# Designing a helical minibinder for a YkgJ family cysteine cluster protein

How can a small protein cover exposed hydrophobic side chains when charged ones lie all around them? Burying a nonpolar surface is favorable, but taking water away from a charge is costly unless a partner replaces it. This site on a YkgJ family cysteine cluster protein from Thermoproteota poses that problem across both loops and helices.

Target sequence: MESGVQEDVLGKALSREEKQKDPKKRWVQKMIRSAKLHHKICPYFDRKKKLCFLKLGEKCPYEGKFDNCPVFVQFLEKRYDEITAAGKPLPADFEDPLVQFGVEMF

Starting minibinder, 64 residues: SLEARIRETFRKIVRNMELAEKYGRNDPDFRRGAIRMIMMYTGEMMMLIEMLERERARNGGANQ

Modelled complex:
Amino acid sequence: MESGVQEDVLGKALSREEKQKDPKKRWVQKMIRSAKLHHKICPYFDRKKKLCFLKLGEKCPYEGKFDNCPVFVQFLEKRYDEITAAGKPLPADFEDPLVQFGVEMF
Amino acid sequence: SLEARIRETFRKIVRNMELAEKYGRNDPDFRRGAIRMIMMYTGEMMMLIEMLERERARNGGANQ
């Protein structure tokens, strides 16, 4: 019985379909994964005051957890649109200055 | 509209300046975070202004 090949094919099919259907969401997920390698809590969260800089100082309802934060996702989606509109290659890592500061700063 | 997006981005810059003054006087880490956001929104506003100027040039507006 050769069942291991079925799981590999399924994983490849889902990954390929995600890339074809929504490259923006795939890139956003890559940025979230790379951000988690560098940050245990949201980089736009102030620990002392528990505020979100992306929400202009509103309290963060997730205590700095950003895995499924819609504000963090929307920020990354906006960066995707800006970088692709400028004709620049998409960064592979959240720490890239194009993600952090935008296209016009470089 | 591009004008509305520019106004919104400017408001975000102003609000971060207010946050830096309100919470950042005795908290250098908070002040640095607010300044980082100001830098970010300034880049976004420069992009939007460039897009608006291109739109106006296409519509017969002077680039001057």

None of these binders was made or assayed, so all structures and outcomes are computed predictions. Each step edits the baseline, meaning the best design so far.

## Step 1: F30I + E44Y

Q: What follows from putting isoleucine at 30 and tyrosine at 44, both in the binder's second helix?

A: The variant is predicted to bind far worse. In the baseline, Phe30 rests against the target's Asp46, Lys49, Leu51 and Phe53, while Glu44 forms salt bridges with its Lys78 and Arg79. The edits remove a ring from one patch and a charge from the other. No reliable pose emerges, and either edit could be responsible.

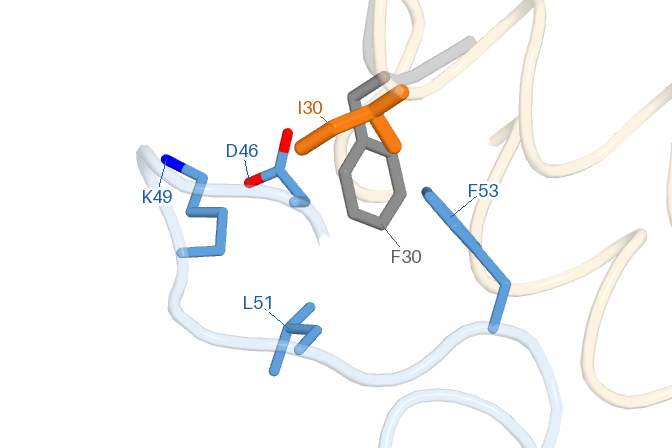
F30I, with the old side chain gray, the new one orange, and target Asp46, Lys49, Leu51 and Phe53 blue. In every panel, a dashed line is a polar contact in that particular model; the text counts only contacts that most of the models share.

## Step 2: L19I + R36M

Q: How does the binder fare with isoleucine at 19 in its first helix and methionine at 36 in its second?

A: This pair is predicted to be very harmful, leaving the binder's placement uncertain. Leu19 had touched target Leu56 and Gly57, and Arg36 had hydrogen-bonded to target Gln100. Isoleucine branches closer to the backbone and methionine lacks arginine's hydrogen-bond donors, but their effects cannot be separated.

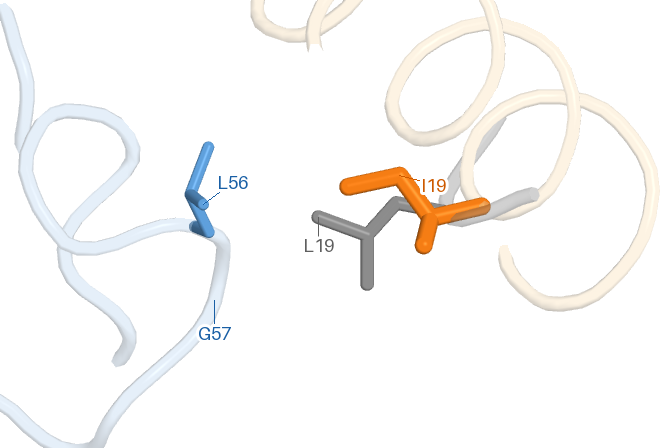
L19I beside target Leu56 and Gly57.

## Step 3: F30L

Q: What happens when Phe30 alone becomes leucine?

A: The design is predicted to bind far worse, with no dependable pose. Leucine is still hydrophobic, so the patch around target Leu51 and Phe53 may need the breadth and flatness of a phenyl ring.

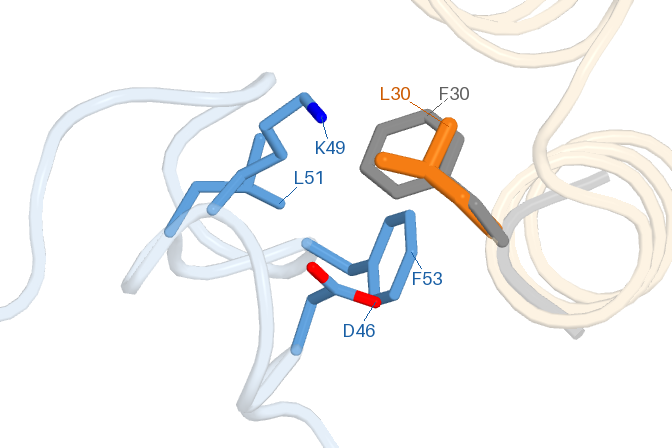
F30L among target Asp46, Lys49, Leu51 and Phe53.

## Step 4: Y23Q + Y41V

Q: What if two binder tyrosines, one in each helix, become glutamine and valine?

A: Much worse binding is predicted, and no convincing complex forms. Tyr23 had lain against target Lys49 and Leu51, whereas Tyr41 only grazed target Phe53, Leu54 and Leu56. Losing the Tyr23 ring is the more obvious suspect, though neither edit is tested alone.

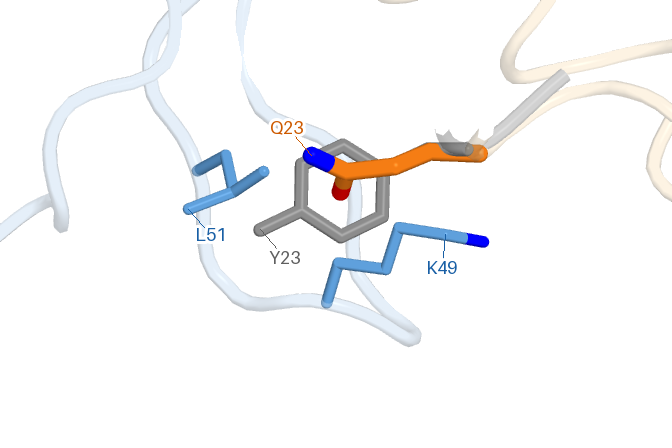
Y23Q next to target Lys49 and Leu51.

## Step 5: G43Y

Q: What is the effect of replacing Gly43, in the second helix, with tyrosine?

A: The edit is predicted to be helpful. Glycine scarcely reached target Glu104 and Met105, while tyrosine packs against both and against Phe101. The ring probably fills vacant space, and replacing glycine may also steady the helix. Binder Met47 gains contact with target Val103, although Met40 and Glu44 lose their hold on target Arg79. G43Y joins the baseline.

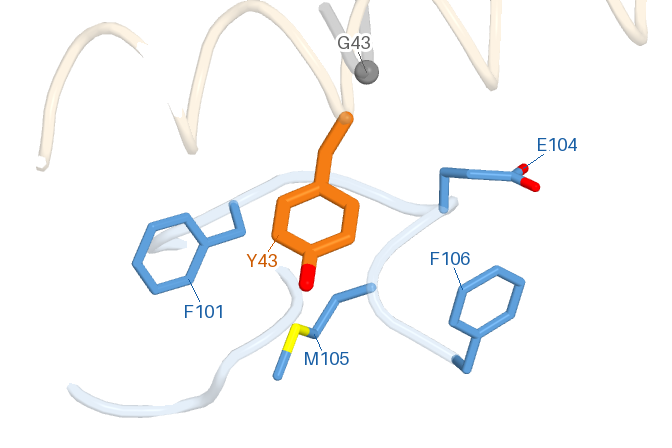
G43Y with target Phe101, Glu104, Met105 and Phe106.

## Step 6: F30A

Q: How does the new baseline respond to alanine at 30?

A: It is predicted to bind far worse and has no trustworthy pose. A methyl group presumably leaves bare most of what the ring covered, including target Leu51 and Phe53.

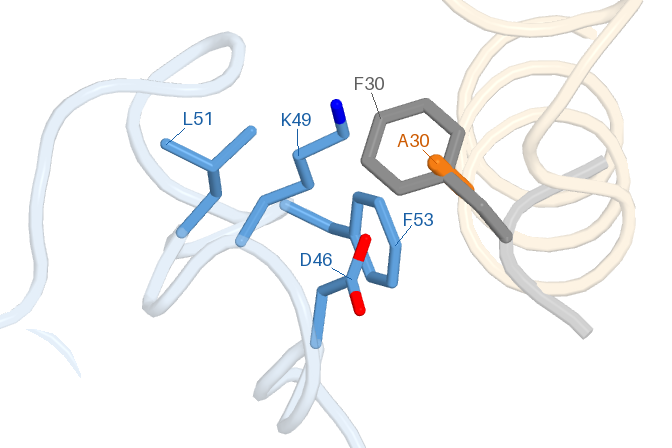
F30A among target Asp46, Lys49, Leu51 and Phe53.

## Step 7: E44R + E50D

Q: In the second helix, what comes of reversing the charge at 44 and shortening the acid at 50?

A: Together the edits are predicted to be very harmful, and the pose is unresolved. Glu44 had paired with target Lys78, which arginine could repel despite the nearby target Glu82. Aspartate keeps the negative charge that Glu50 held near target Glu104. The reversal is a plausible cause, but it is not isolated.

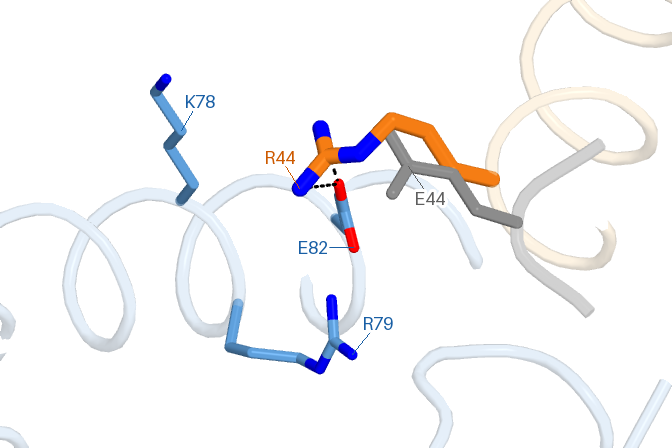
E44R near target Lys78, Arg79 and Glu82.

## Step 8: F30Y

Q: What does adding a hydroxyl to the ring of Phe30 do?

A: The tyrosine variant is predicted to bind far worse and cannot be placed reliably. Aromaticity alone seems insufficient: the hydroxyl may crowd the target loop around Leu51 and Phe53, or be buried without a partner.

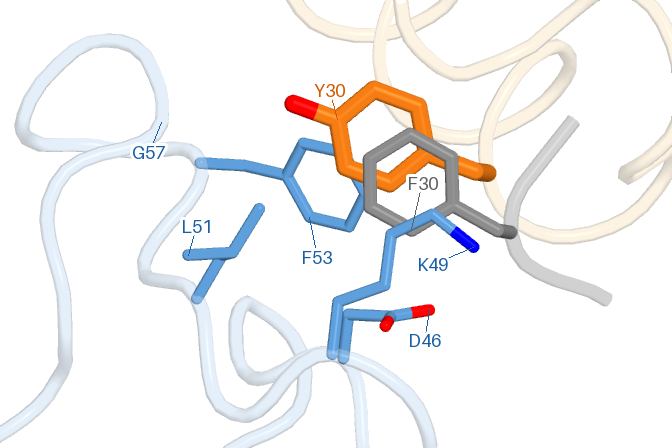
F30Y with target Asp46, Lys49, Leu51, Phe53 and Gly57.

## Step 9: R5K

Q: How does lysine compare with arginine at 5, early in the first helix?

A: The swap is predicted to be harmless, with binding about the same. Arg5 only brushed target Glu82, and lysine makes no lasting contact, as suits a peripheral position. Binder Glu44 regains its salt bridge to target Arg79, while Arg36 and Met46 lose packing on target Phe101 and Glu104, respectively. The baseline keeps Arg5.

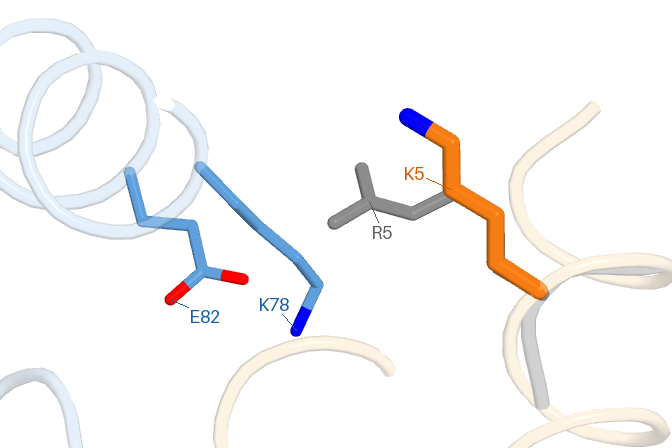
R5K with target Lys78 and Glu82.

## Step 10: D27W + Y43V

Q: What results from tryptophan at 27, in the loop between the helices, together with valine at 43?

A: The design is predicted to bind far worse, with no credible pose. Asp27 had formed a salt bridge with target Lys49, which tryptophan cannot make. Valine is shorter than the tyrosine that reached target Phe101, Glu104 and Met105. Both losses may contribute.

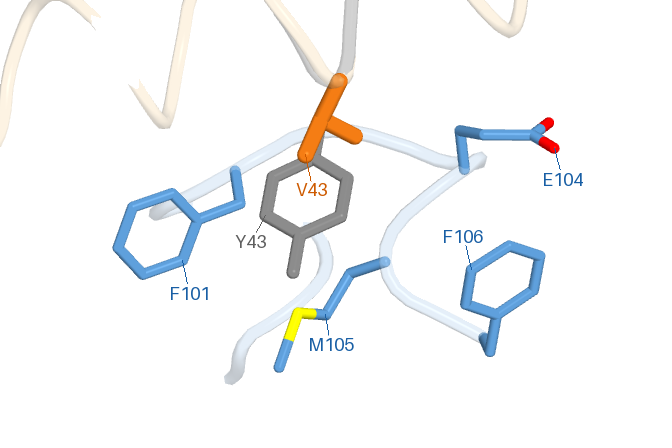
Y43V laid onto the earlier design's pose, with target Phe101, Glu104, Met105 and Phe106.

## Step 11: R15K + Y43A

Q: What if Arg15, in the first helix, becomes lysine while Tyr43 becomes alanine?

A: Worse binding is predicted. Arg15 had packed against target Leu56 and hydrogen-bonded to its backbone, but lysine hardly touches it. Ala43 retains only a glancing contact with target Phe101. Both helices give up contacts, so the cost cannot be assigned to one edit.

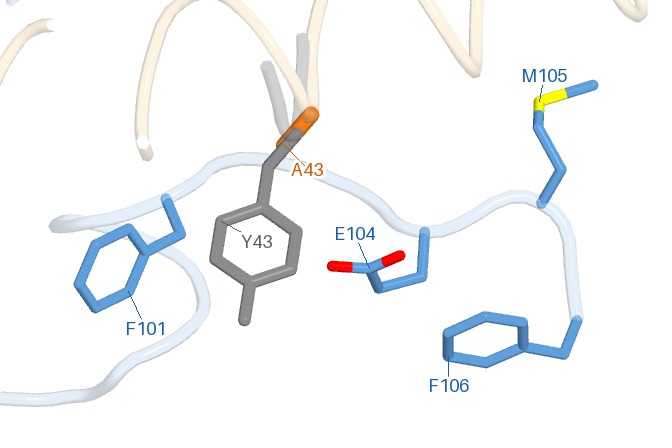
Y43A facing target Phe101, Glu104, Met105 and Phe106.

## Step 12: D27P

Q: How does proline fare at loop position 27?

A: It is predicted to be very harmful, and no clear binding mode remains. Asp27 sat near the like charge of target Asp46 but paired with target Lys49. Losing that pairing may be the cause, or proline may distort the binder's turn.

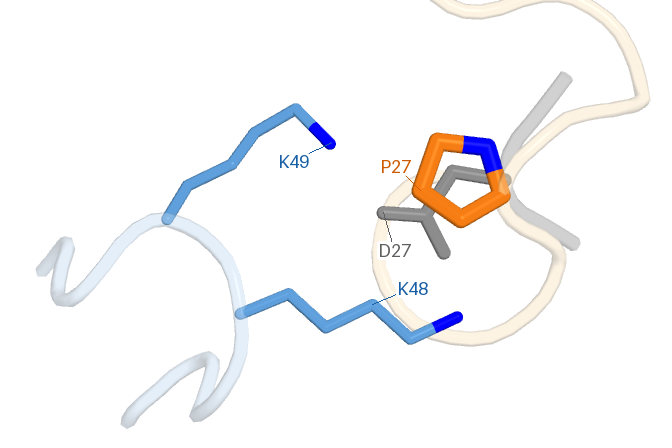
D27P laid onto the earlier design's pose, with target Lys48 and Lys49.

## Step 13: M37R

Q: What happens when Met37, in the second helix, becomes arginine?

A: The variant is predicted to bind far worse and finds no settled pose. Methionine had nestled against target Tyr44, Phe53 and Leu54. This largely nonpolar patch probably cannot compensate for burying a charge.

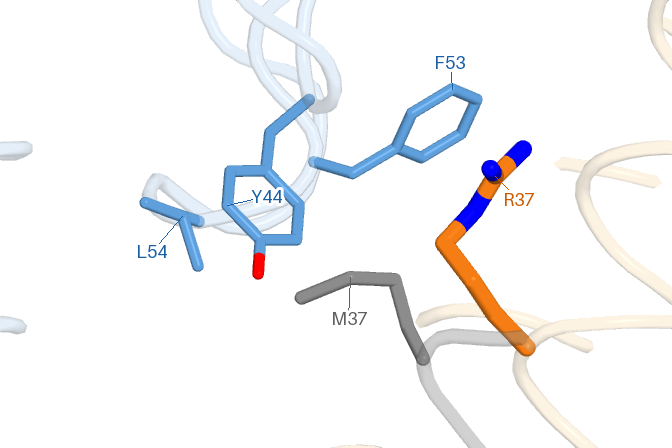
M37R against target Tyr44, Phe53 and Leu54.

## Step 14: G33R

Q: What happens when Gly33, one helical turn earlier, becomes arginine?

A: This design is predicted to bind better. Glycine barely met target Phe53. Arginine packs against that ring, forms a salt bridge with target Asp46, and hydrogen-bonds to the backbone of target Pro43 and Phe45. Here the charged tip has oxygen partners, which likely repay the cost of shedding water. G33R is carried forward with G43Y.

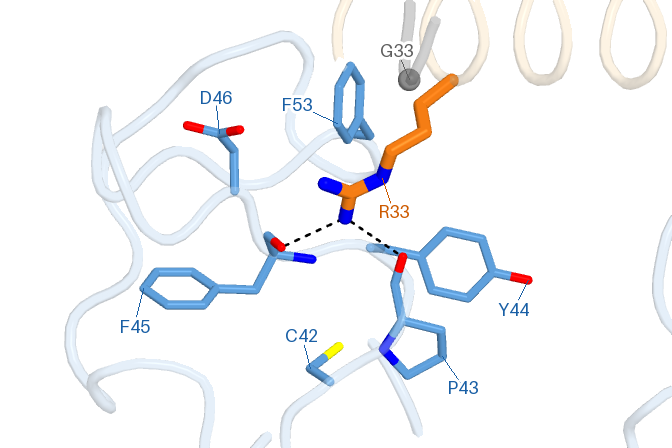
G33R with target Cys42, Pro43, Tyr44, Phe45, Asp46 and Phe53.

## Step 15: N16L + E50R

Q: What do leucine at 16 in the first helix and arginine at 50 in the second do together?

A: They are predicted to be helpful. Asn16 only skimmed target Phe53 and Leu56, whereas leucine packs against Leu56. Arg50 replaces a like-charge encounter with target Glu104 by packing and a salt bridge, and binder Met47 also gains contact with Glu104. Both edits make chemical sense, but neither can claim the gain alone. Both enter the baseline.

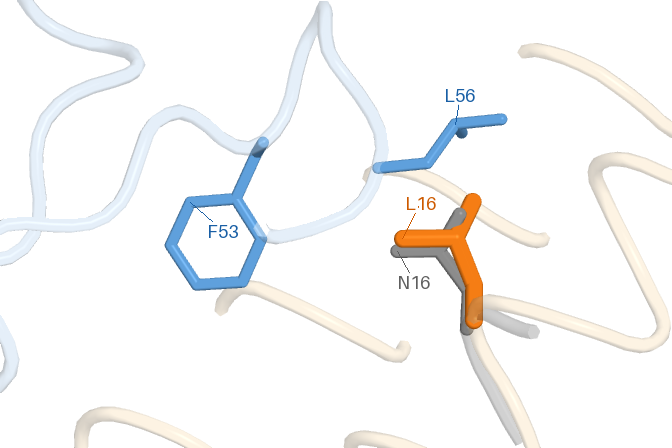
N16L beside target Phe53 and Leu56.

## Step 16: R33G + Y43A

Q: How does this baseline respond to glycine at 33 and alanine at 43?

A: It is predicted to bind worse. Position 33 loses its hydrogen bonds to the target backbone and its salt bridge to Asp46, while position 43 now barely reaches target Phe101. This agrees with steps 5 and 14, without showing which loss matters more.

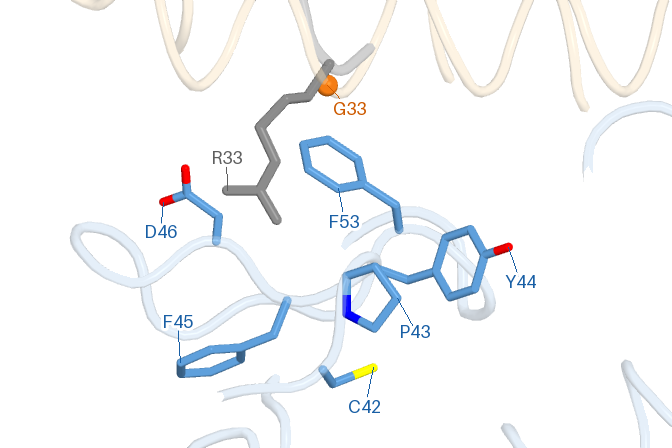
R33G with target Cys42, Pro43, Tyr44, Phe45, Asp46 and Phe53.

## Step 17: L19R

Q: What is the effect of arginine in place of Leu19?

A: The edit is predicted to be very harmful. Arginine still touches target Gly57 but trades packing on Leu56 for a hydrogen bond to its backbone. Binder Arg15 loses its own bond to that backbone, suggesting that the arginines compete. Farther away, Arg36 loses its bond to target Gln100, and Met40 its contact with target Phe101.

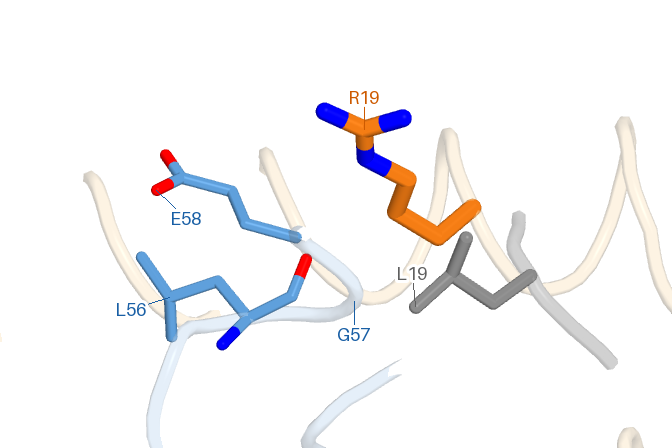
L19R near target Leu56, Gly57 and Glu58.

## Step 18: F30H

Q: How does histidine compare with phenylalanine at 30?

A: Far worse binding is predicted. Histidine hydrogen-bonds to target Asp46 and still packs against it and Phe53, but lets go of Lys49 and Leu51. The salt bridges of binder Asp27 and Arg33 also disappear, as does Arg15's hydrogen bond. A smaller, polar ring apparently cannot support the surrounding network.

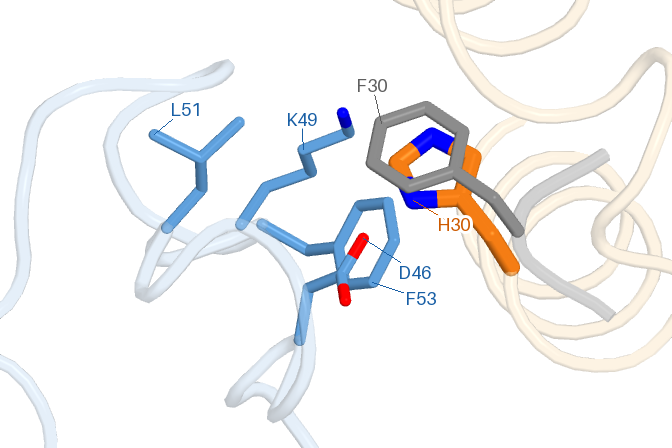
F30H among target Asp46, Lys49, Leu51 and Phe53.

## Step 19: L16Y

Q: What comes of exchanging Leu16 for tyrosine?

A: The variant is predicted to bind far worse. Local contacts do not explain this: tyrosine keeps the packing on target Leu56, adds Phe53, and hydrogen-bonds to the backbone of both. Its bulk may shift the binder, since Leu19 loses target Leu56, Arg33 loses its salt bridge to target Asp46, and Met46 loses target Glu104.

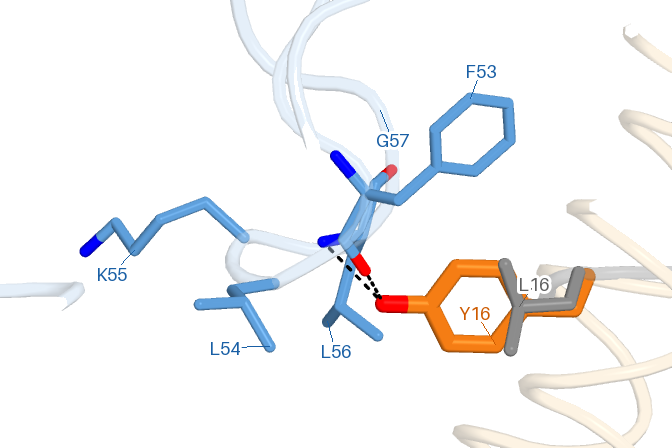
L16Y alongside target Phe53, Leu54, Lys55, Leu56 and Gly57.

## The resulting design: N16L + G33R + G43Y + E50R

The best design is the baseline reached in step 15. It is predicted to bind far better than the start, and its interface is modelled with confidence.

Final sequence: SLEARIRETFRKIVRLMELAEKYGRNDPDFRRRAIRMIMMYTYEMMMLIRMLERERARNGGANQ

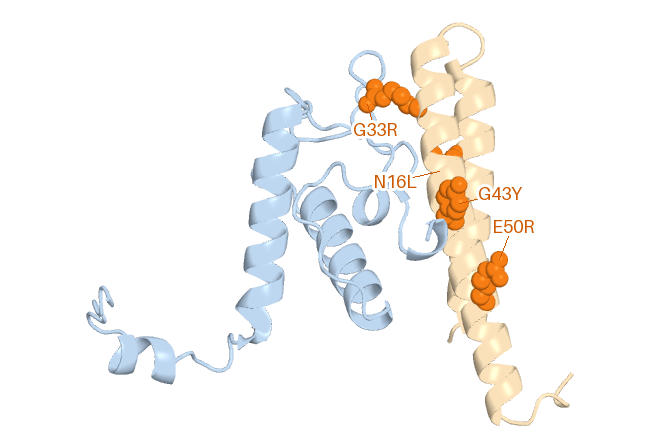
The whole final complex, with the target pale blue, the binder pale orange, and side chains that differ from the start as orange spheres.

## What this target wants

The predictions favor closely fitted nonpolar side chains against the target's loops. Binder position 30 calls for phenylalanine, since leucine, alanine, tyrosine and histidine are each predicted to be very harmful. Met37 covers target Tyr44, Phe53 and Leu54, and Leu16 and Leu19 meet target Leu56. Against the target's helices, Tyr43 is favored for its reach to Phe101, Glu104 and Met105.

Charges are favored where they have partners: Arg33 with target Asp46 and the nearby backbone, and Asp27 with target Lys49. Evidence from paired edits alone also supports Arg50 with target Glu104, Glu44 with target Lys78, the hydrogen bonds of Arg15 and Arg36, and the packing of Tyr23.

The predictions argue against arginine at binder positions 19 and 37, proline at 27 and tyrosine at 16. They also caution against gaining a hydrogen bond at the expense of existing packing and salt bridges.